A helical minibinder against phage antitermination protein Q

The starting design was a 68-residue minibinder that laid its second and third helices against a largely helical, arginine-rich face of phage antitermination protein Q from Burkholderiaceae. All structures and binding outcomes here are in silico predictions, not measurements.

Target sequence: MRELKEALYGDDHIGSIESRLLRWGRVSRAGPDGLNPSDLREYELITRAWRRLAVPYREMIKMVYVWRVNREVICRRLHIRRSPVTFYDLELAAARRAIIAEIRKQLADAGF

Starting binder sequence: MSFEELIRKGEELAEKAREVGGFEDAIELLAEALEAGDEEQFRAIYQHAAREYEEVKRRLLRRLFRRR

Co-folded model of the target and the binder:
């Protein structure tokens, strides 16, 4: 509860977004049945944001957090240069920034 | 749940999903996870793909019953 408020209002979103996406991935695999209303709203928010991502970022987020695919396979399938390794890190960072921006849009559209 | 049972479930899903189309990436990644012996990755892909398959099946059955 406190961590969600910090994620919404704090400056340190990168660490918060990682744990949120990891949880979102677990829910995506297991299904959202049985979640309390707060956790369900979080899952639905991230899912709506994810669906609006540009295809490369949408696929990257899915492979990393839902399917838990390793870096070498992701690079091969998404055509990311494997050398130097920083290309993968940059693409993942871009995908995270993109979903953060979409989450903010979804909250603004809902009046938050 | 044992990895052997998970593998059997994944093989069943792959056979059914080939008939529907749209699951080519999931099927390939399941095979890759199996070859690597990566149970965690195999389970993650299987759980998600199985849920997607059931949703596609429900949509197809609805279309069949509506008839044009």
């Amino acid at each position: 509860m406190r961590e969600l408020k910090e994620a919404l209002y704090g400056d340190d979103h990168i660490g918060s977004i990682e744990s949120r996406l990891l949880r979102w991935g677990r829910v995506s695999r297991a299904g959202p049945d049985g979640l309390n209303p707060s956790d369900l709203r979080e899952y639905e928010l991230i899912t709506r944001a994810w669906r609006r991502l540009a295809v490369p970022y949408r696929e990257m987020i899915k492979m990393v957090y839902v399917w838990r695919v390793n870096r070498e396979v992701i690079c091969r399938r998404l055509h990311i240069r494997r050398s130097p390794v920083t290309f993968y890190d940059l693409e993942l960072a871009a995908a995270r920034r993109a979903i953060i921006a979409e989450i903010r849009k979804q909250l603004a559209d809902a009046g938050f | 749940m044992s990895f052997e049972e998970l593998i059997r479930k994944g093989e069943e899903l792959a056979e059914k999903a080939r008939e529907v189309g749209g699951f080519e990436d999931a099927i390939e990644l399941l095979a890759e996870a199996l070859e690597a012996g990566d149970e965690e990755q195999f389970r993650a892909i299987y759980q998600h793909a199985a849920r997607e398959y059931e949703e596609v099946k429900r949509r197809l059955l609805r279309r069949l019953f509506r008839r044009r």

The binder's Asp25, Ala26, Leu29, Ala44, Ile45 and His48 surrounded the target's Trp67. Along helix 2, Asp25 and Glu28 formed salt bridges with the target's Arg77, and Glu32 with its Arg76. Helix 3 ran past the target's Val69, Arg29 and Gly31. Every substitution below was made in the binder, on the running best.

The first design combined Ala26Gln, Ala36Arg and Ile45Val, and was predicted to far outperform the starting binder. Gln26 and Val45 still lay against the target's Trp67, one larger and one smaller than before, while Arg36 grazed the target's Asn70 and Val73, where alanine had made no steady contact. The binder's Leu29 also gained the target's Val69, and its Glu40 gained Arg68. The fit may have become snugger, but no single substitution could be credited. All three were carried forward.

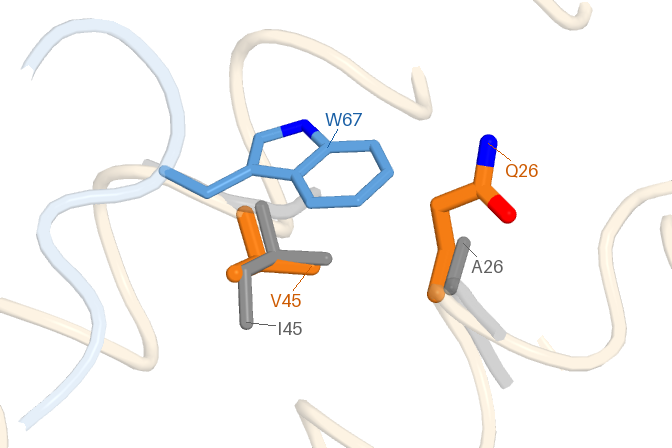
Ala26Gln and Ile45Val beside the target's Trp67, with old side chains gray, new ones orange and target residues blue. Each close-up shows one of several predicted models, with close polar atoms joined by dashes; some don't hold up in repeat predictions, and the text doesn't count them.

When Glu28Phe and Arg51Asp were modeled together, the complex was greatly destabilized, and the binder could not be reliably placed. Glu28 had paired with the target's Arg77, which phenylalanine cannot do by charge. Arg51 had hydrogen-bonded to the backbone of the target's Ser28 and rested on Ala30 and Gly31; aspartate has neither its reach nor its donor groups. Either loss could have been responsible.

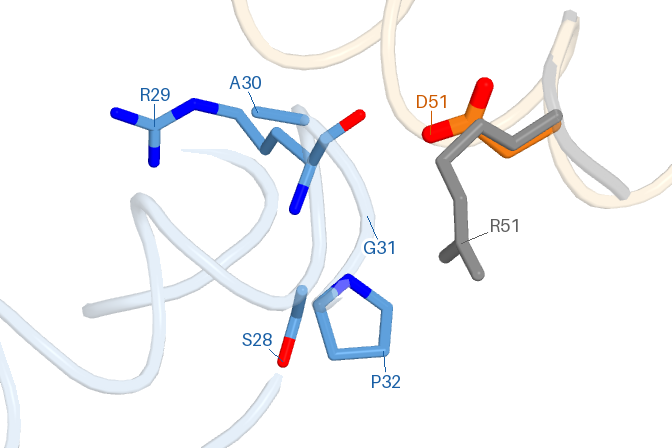
Arg51Asp, overlaid on the earlier pose, near the target's Ser28, Ala30 and Gly31.

The short version for Arg51Gly with Glu52Arg: much worse predicted binding. No dependable arrangement emerged. Glycine removed the side chain that had reached the target's Ser28 and tends to weaken helices, while Arg52 put a positive charge where glutamate had brushed the target's Lys62. Both were plausible costs.

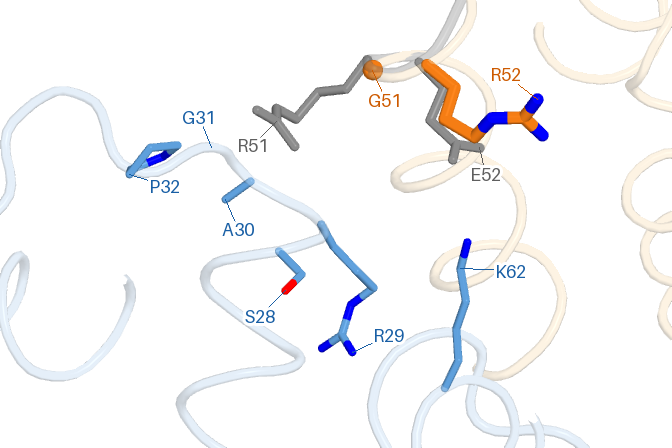
Arg51Gly and Glu52Arg, overlaid on the earlier pose, near the target's Ser28, Gly31 and Lys62.

The predicted affinity conferred by His48Leu trailed that of the running best by a wide margin, and the docking became uncertain. His48 had nestled among the target's Ser28, Arg29, Val66 and Trp67, hydrogen-bonding to the last. Since this substitution came alone, it suggested that the site needs histidine's flat, polar ring, for which hydrophobic bulk is a poor replacement.

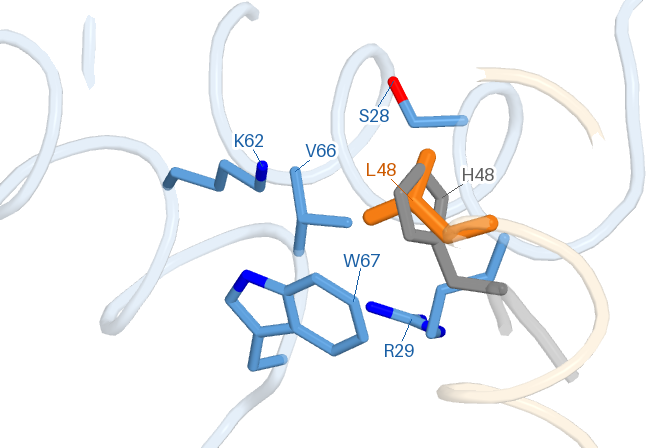
His48Leu among the target's Ser28, Arg29, Val66 and Trp67.

With Leu34Val, the running best was predicted to be outperformed as a binder. Neither side chain at this helix 2 position touched the target steadily. Elsewhere, the binder's Arg36 settled against the target's Val73, and its Arg51 lost Ala30. The contacts did not clearly explain the gain, which may have come from a shift within the binder. Val34 was kept.

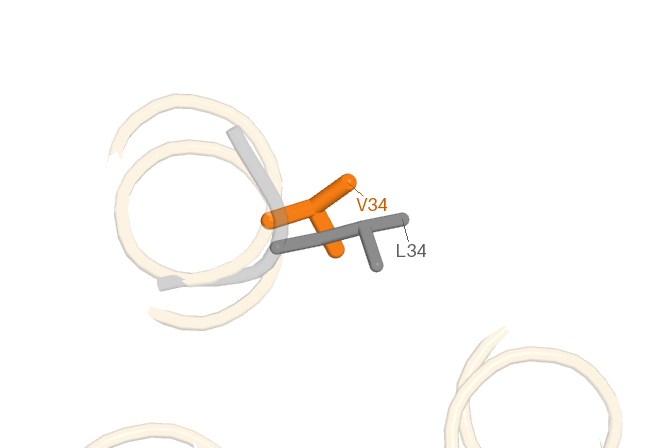
Leu34Val, with no target residue close enough to be drawn.

When Asp25Ser and Glu32Asp were modeled, the complex was stabilized. Ser25 replaced a salt bridge to the target's Arg77 with a hydrogen bond. The shorter Asp32 kept the bridge to the target's Arg76 but gave up the one Glu32 had by then formed with Arg77. The binder's Arg36 also lost a hydrogen bond to Asn70 and its contact with Val73. These losses did not explain the improvement, though shorter side chains may have fitted more comfortably. Both substitutions were carried forward.

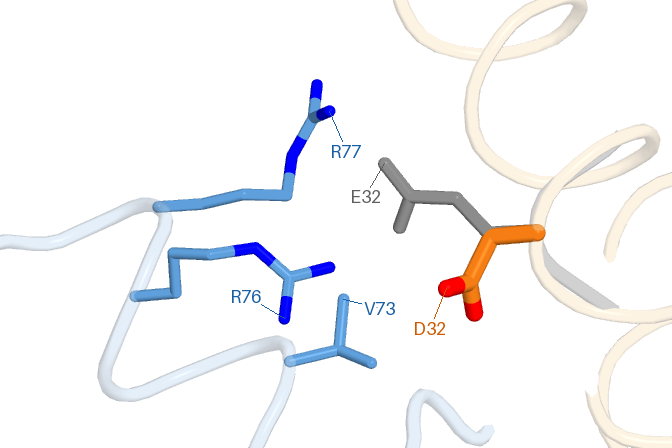
Glu32Asp near the target's Val73, Arg76 and Arg77.

The short version for Gln41Met with Glu52Lys: a prediction of far weaker binding. The binder's position became doubtful. Gln41 had touched the target's Val69 and hydrogen-bonded to the backbone of Asn70, a bond methionine cannot donate. Glu52 now had a salt bridge with the target's Lys62, which a second lysine would be expected to repel. The two effects could not be separated.

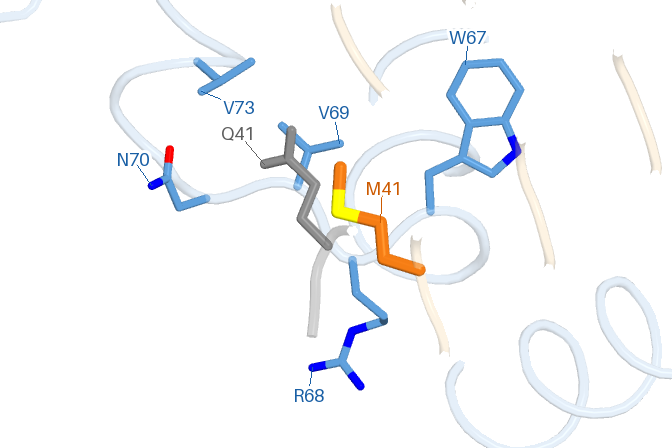
Gln41Met beside the target's Val69 and Asn70.

The computed affinity conferred by Ser25Arg fell far below that of the running best. Arg25 reached the target's Trp67, but set a positive charge beside Arg77, formerly serine's hydrogen-bond partner. The binder's Leu29 lost its contact with Arg77 too. Repulsion and crowding probably outweighed the added contact.

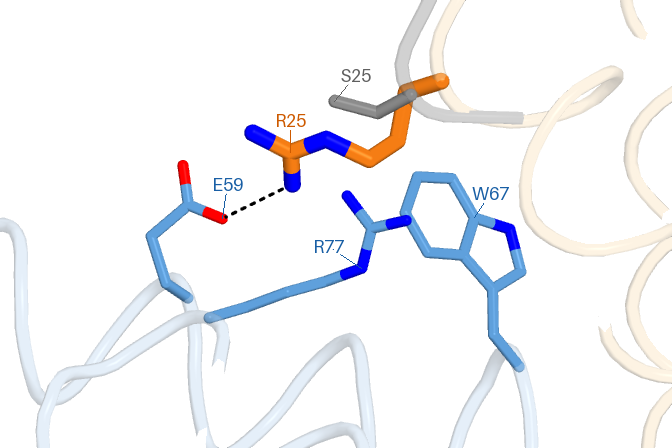
Ser25Arg near the target's Glu59, Trp67 and Arg77.

Against Arg36His with Ala44Val, the running best was predicted to remain much the better binder. The new design found no convincing placement. Arg36 had leaned on the target's Asn70, perhaps beyond histidine's reach. Ala44 had sat close against the target's Arg29, Trp67 and Arg68, where branched valine may not have had room.

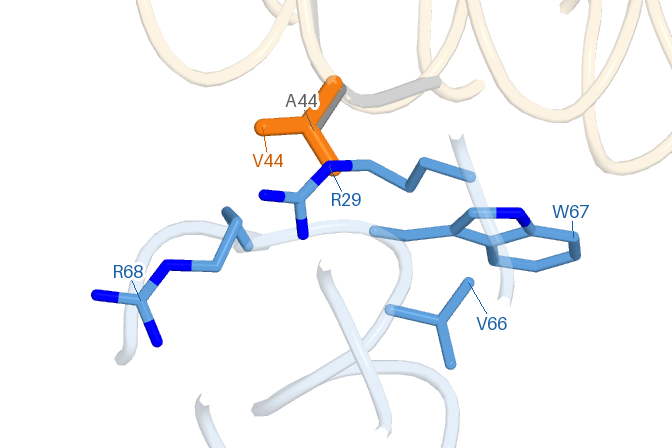
Ala44Val, overlaid on the earlier pose, among the target's Arg29, Val66, Trp67 and Arg68.

When Arg36Ser and Arg51Ser were modeled, the complex was severely destabilized and its geometry unclear. Serine was probably too short to replace either Arg36 against the target's Asn70 or Arg51 against Ser28 and Gly31. Every replacement of Arg51 had now fared badly, though always alongside another substitution.

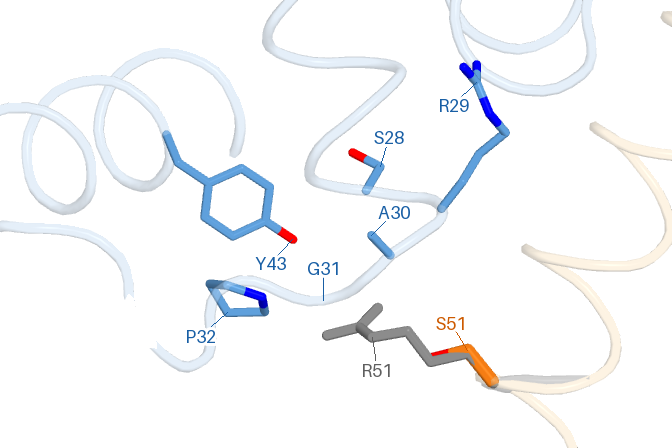
Arg51Ser, overlaid on the earlier pose, near the target's Ser28 and Gly31.

The short version for Ala44Gly: little or no predicted change. Where alanine had pressed against the target's Arg29, Trp67 and Arg68, glycine only skimmed Arg29, Val66 and Trp67, and the binder's Asp32 lost its bridge to Arg76. The methyl group seemed dispensable, so smallness may be what matters here. The running best kept Ala44.

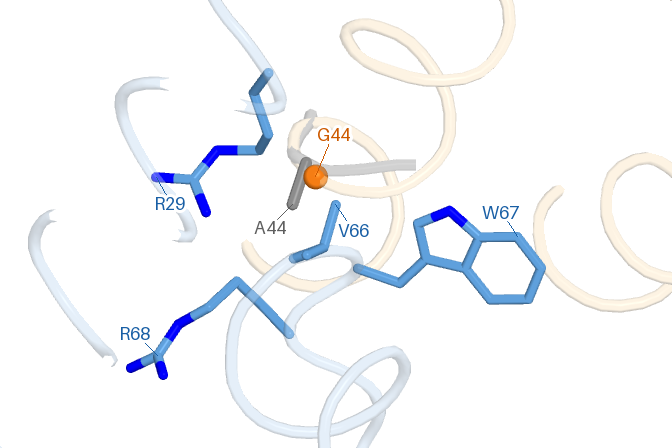
Ala44Gly among the target's Arg29, Val66, Trp67 and Arg68.

The expected affinity conferred by Leu29Trp lagged far behind that of the running best, with no trustworthy binding mode. Leu29 had fitted between the target's Trp67, Val69 and Arg77. Tryptophan is also hydrophobic, so its large, rigid ring system was the likely problem.

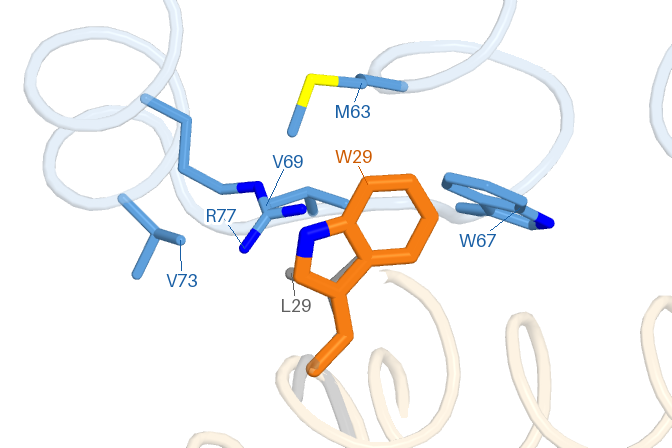
Leu29Trp, overlaid on the earlier pose, among the target's Trp67, Val69 and Arg77.

Had Gln26Leu and His48Glu gone ahead, the prediction was a far poorer binder than the running best, with no settled position on the target. Both original residues had touched the target's Trp67. Glutamate, though polar, lacks histidine's ring and cannot normally donate a hydrogen bond. That echoed His48Leu, but Leu26 may also have contributed.

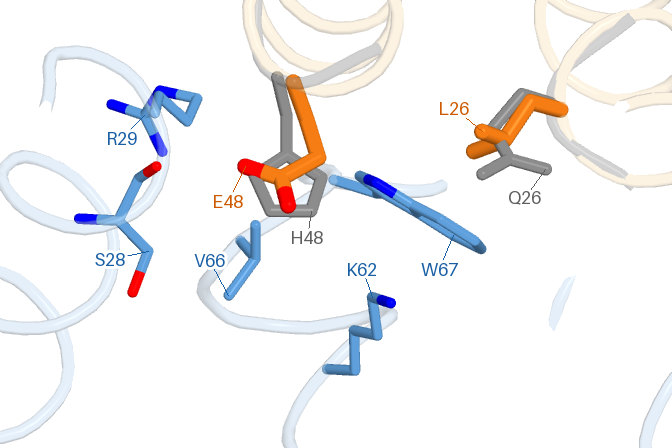
His48Glu and Gln26Leu, overlaid on the earlier pose, near the target's Arg29, Val66 and Trp67.

When Ser25Asn and Glu40Gln were modeled, the complex was strongly destabilized and could not be pinned down. Ser25 had hydrogen-bonded to the target's Arg77, and Glu40 had lain along Arg68 in a salt bridge. Because the similarly sized aspartate had been tolerated at position 25, the lost charge at 40 was a reasonable but unproven suspect.

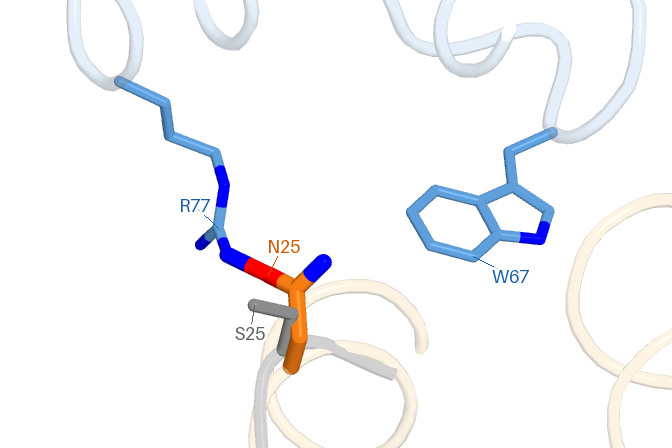
Ser25Asn beside the target's Trp67 and Arg77.

The short version for Gln26Asn with Leu29Phe: much poorer predicted binding. The binder's placement was again unreliable. Asparagine shortened a side chain that had met the target's Trp67, while phenylalanine put a ring into leucine's space among Trp67, Val69 and Arg77. Crowding would agree with Leu29Trp, although this pair did not isolate it.

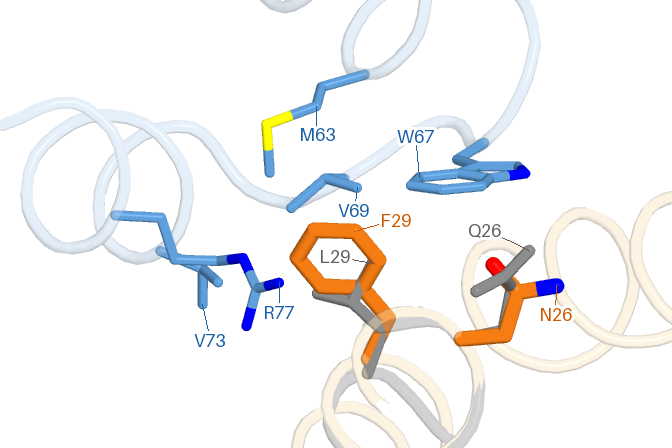
Leu29Phe and Gln26Asn, overlaid on the earlier pose, near the target's Trp67, Val69 and Arg77.

The predicted affinity conferred by Gln26Asp with Arg36His was far below that of the running best, and no firm arrangement was found. Aspartate brought a short, charged group to glutamine's place beside the target's Trp67, and histidine again replaced the arginine touching Asn70. Either could have hurt.

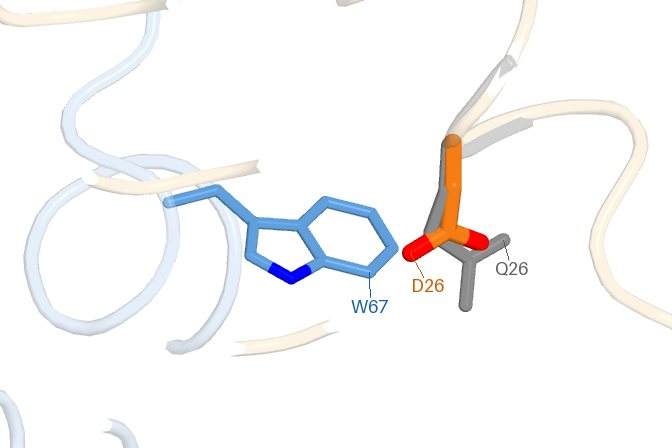
Gln26Asp, overlaid on the earlier pose, beside the target's Trp67.

The best design overall carried Asp25Ser, Ala26Gln, Glu32Asp, Leu34Val, Ala36Arg and Ile45Val. It was predicted to bind far better than the start, with a confidently modeled interface.

Final binder sequence: MSFEELIRKGEELAEKAREVGGFESQIELLADAVERGDEEQFRAVYQHAAREYEEVKRRLLRRLFRRR

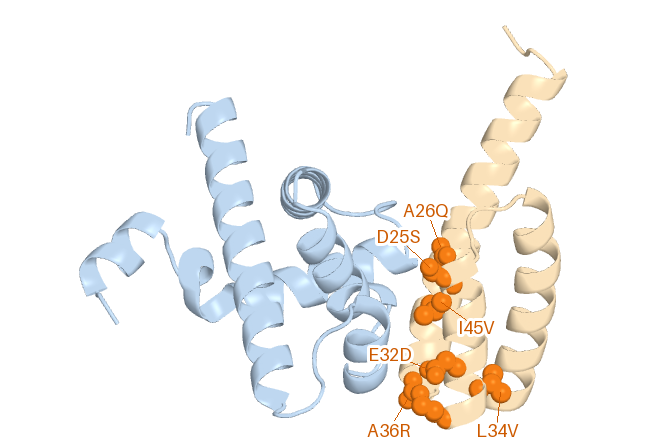
The final complex, with the target pale blue, the binder pale orange and side chains that differ from the start as orange spheres.

The predictions favored a close fit around the target's Trp67. The clearest preferences were for histidine at binder position 48, with its ring and hydrogen bond, and leucine rather than an aromatic residue at 29. Position 44 accepted alanine or glycine. Gln26 and Val45 completed this cluster, and Val34 helped without steady target contact.

Around that center, the predictions favored acidic or small polar partners for the target's positive charges: the binder's Ser25 and Glu28 for Arg77, Asp32 for Arg76, Glu40 for Arg68 and Glu52 for Lys62. They also favored keeping the long, polar Arg36 and Gln41 near the target's Asn70, and Arg51 near Ser28. Most of these outer preferences rested on combined substitutions and were less certain. The changes to avoid were added bulk at 29 and possibly 44, loss of His48, and positive charge facing the target's Arg77 or, probably, its Lys62.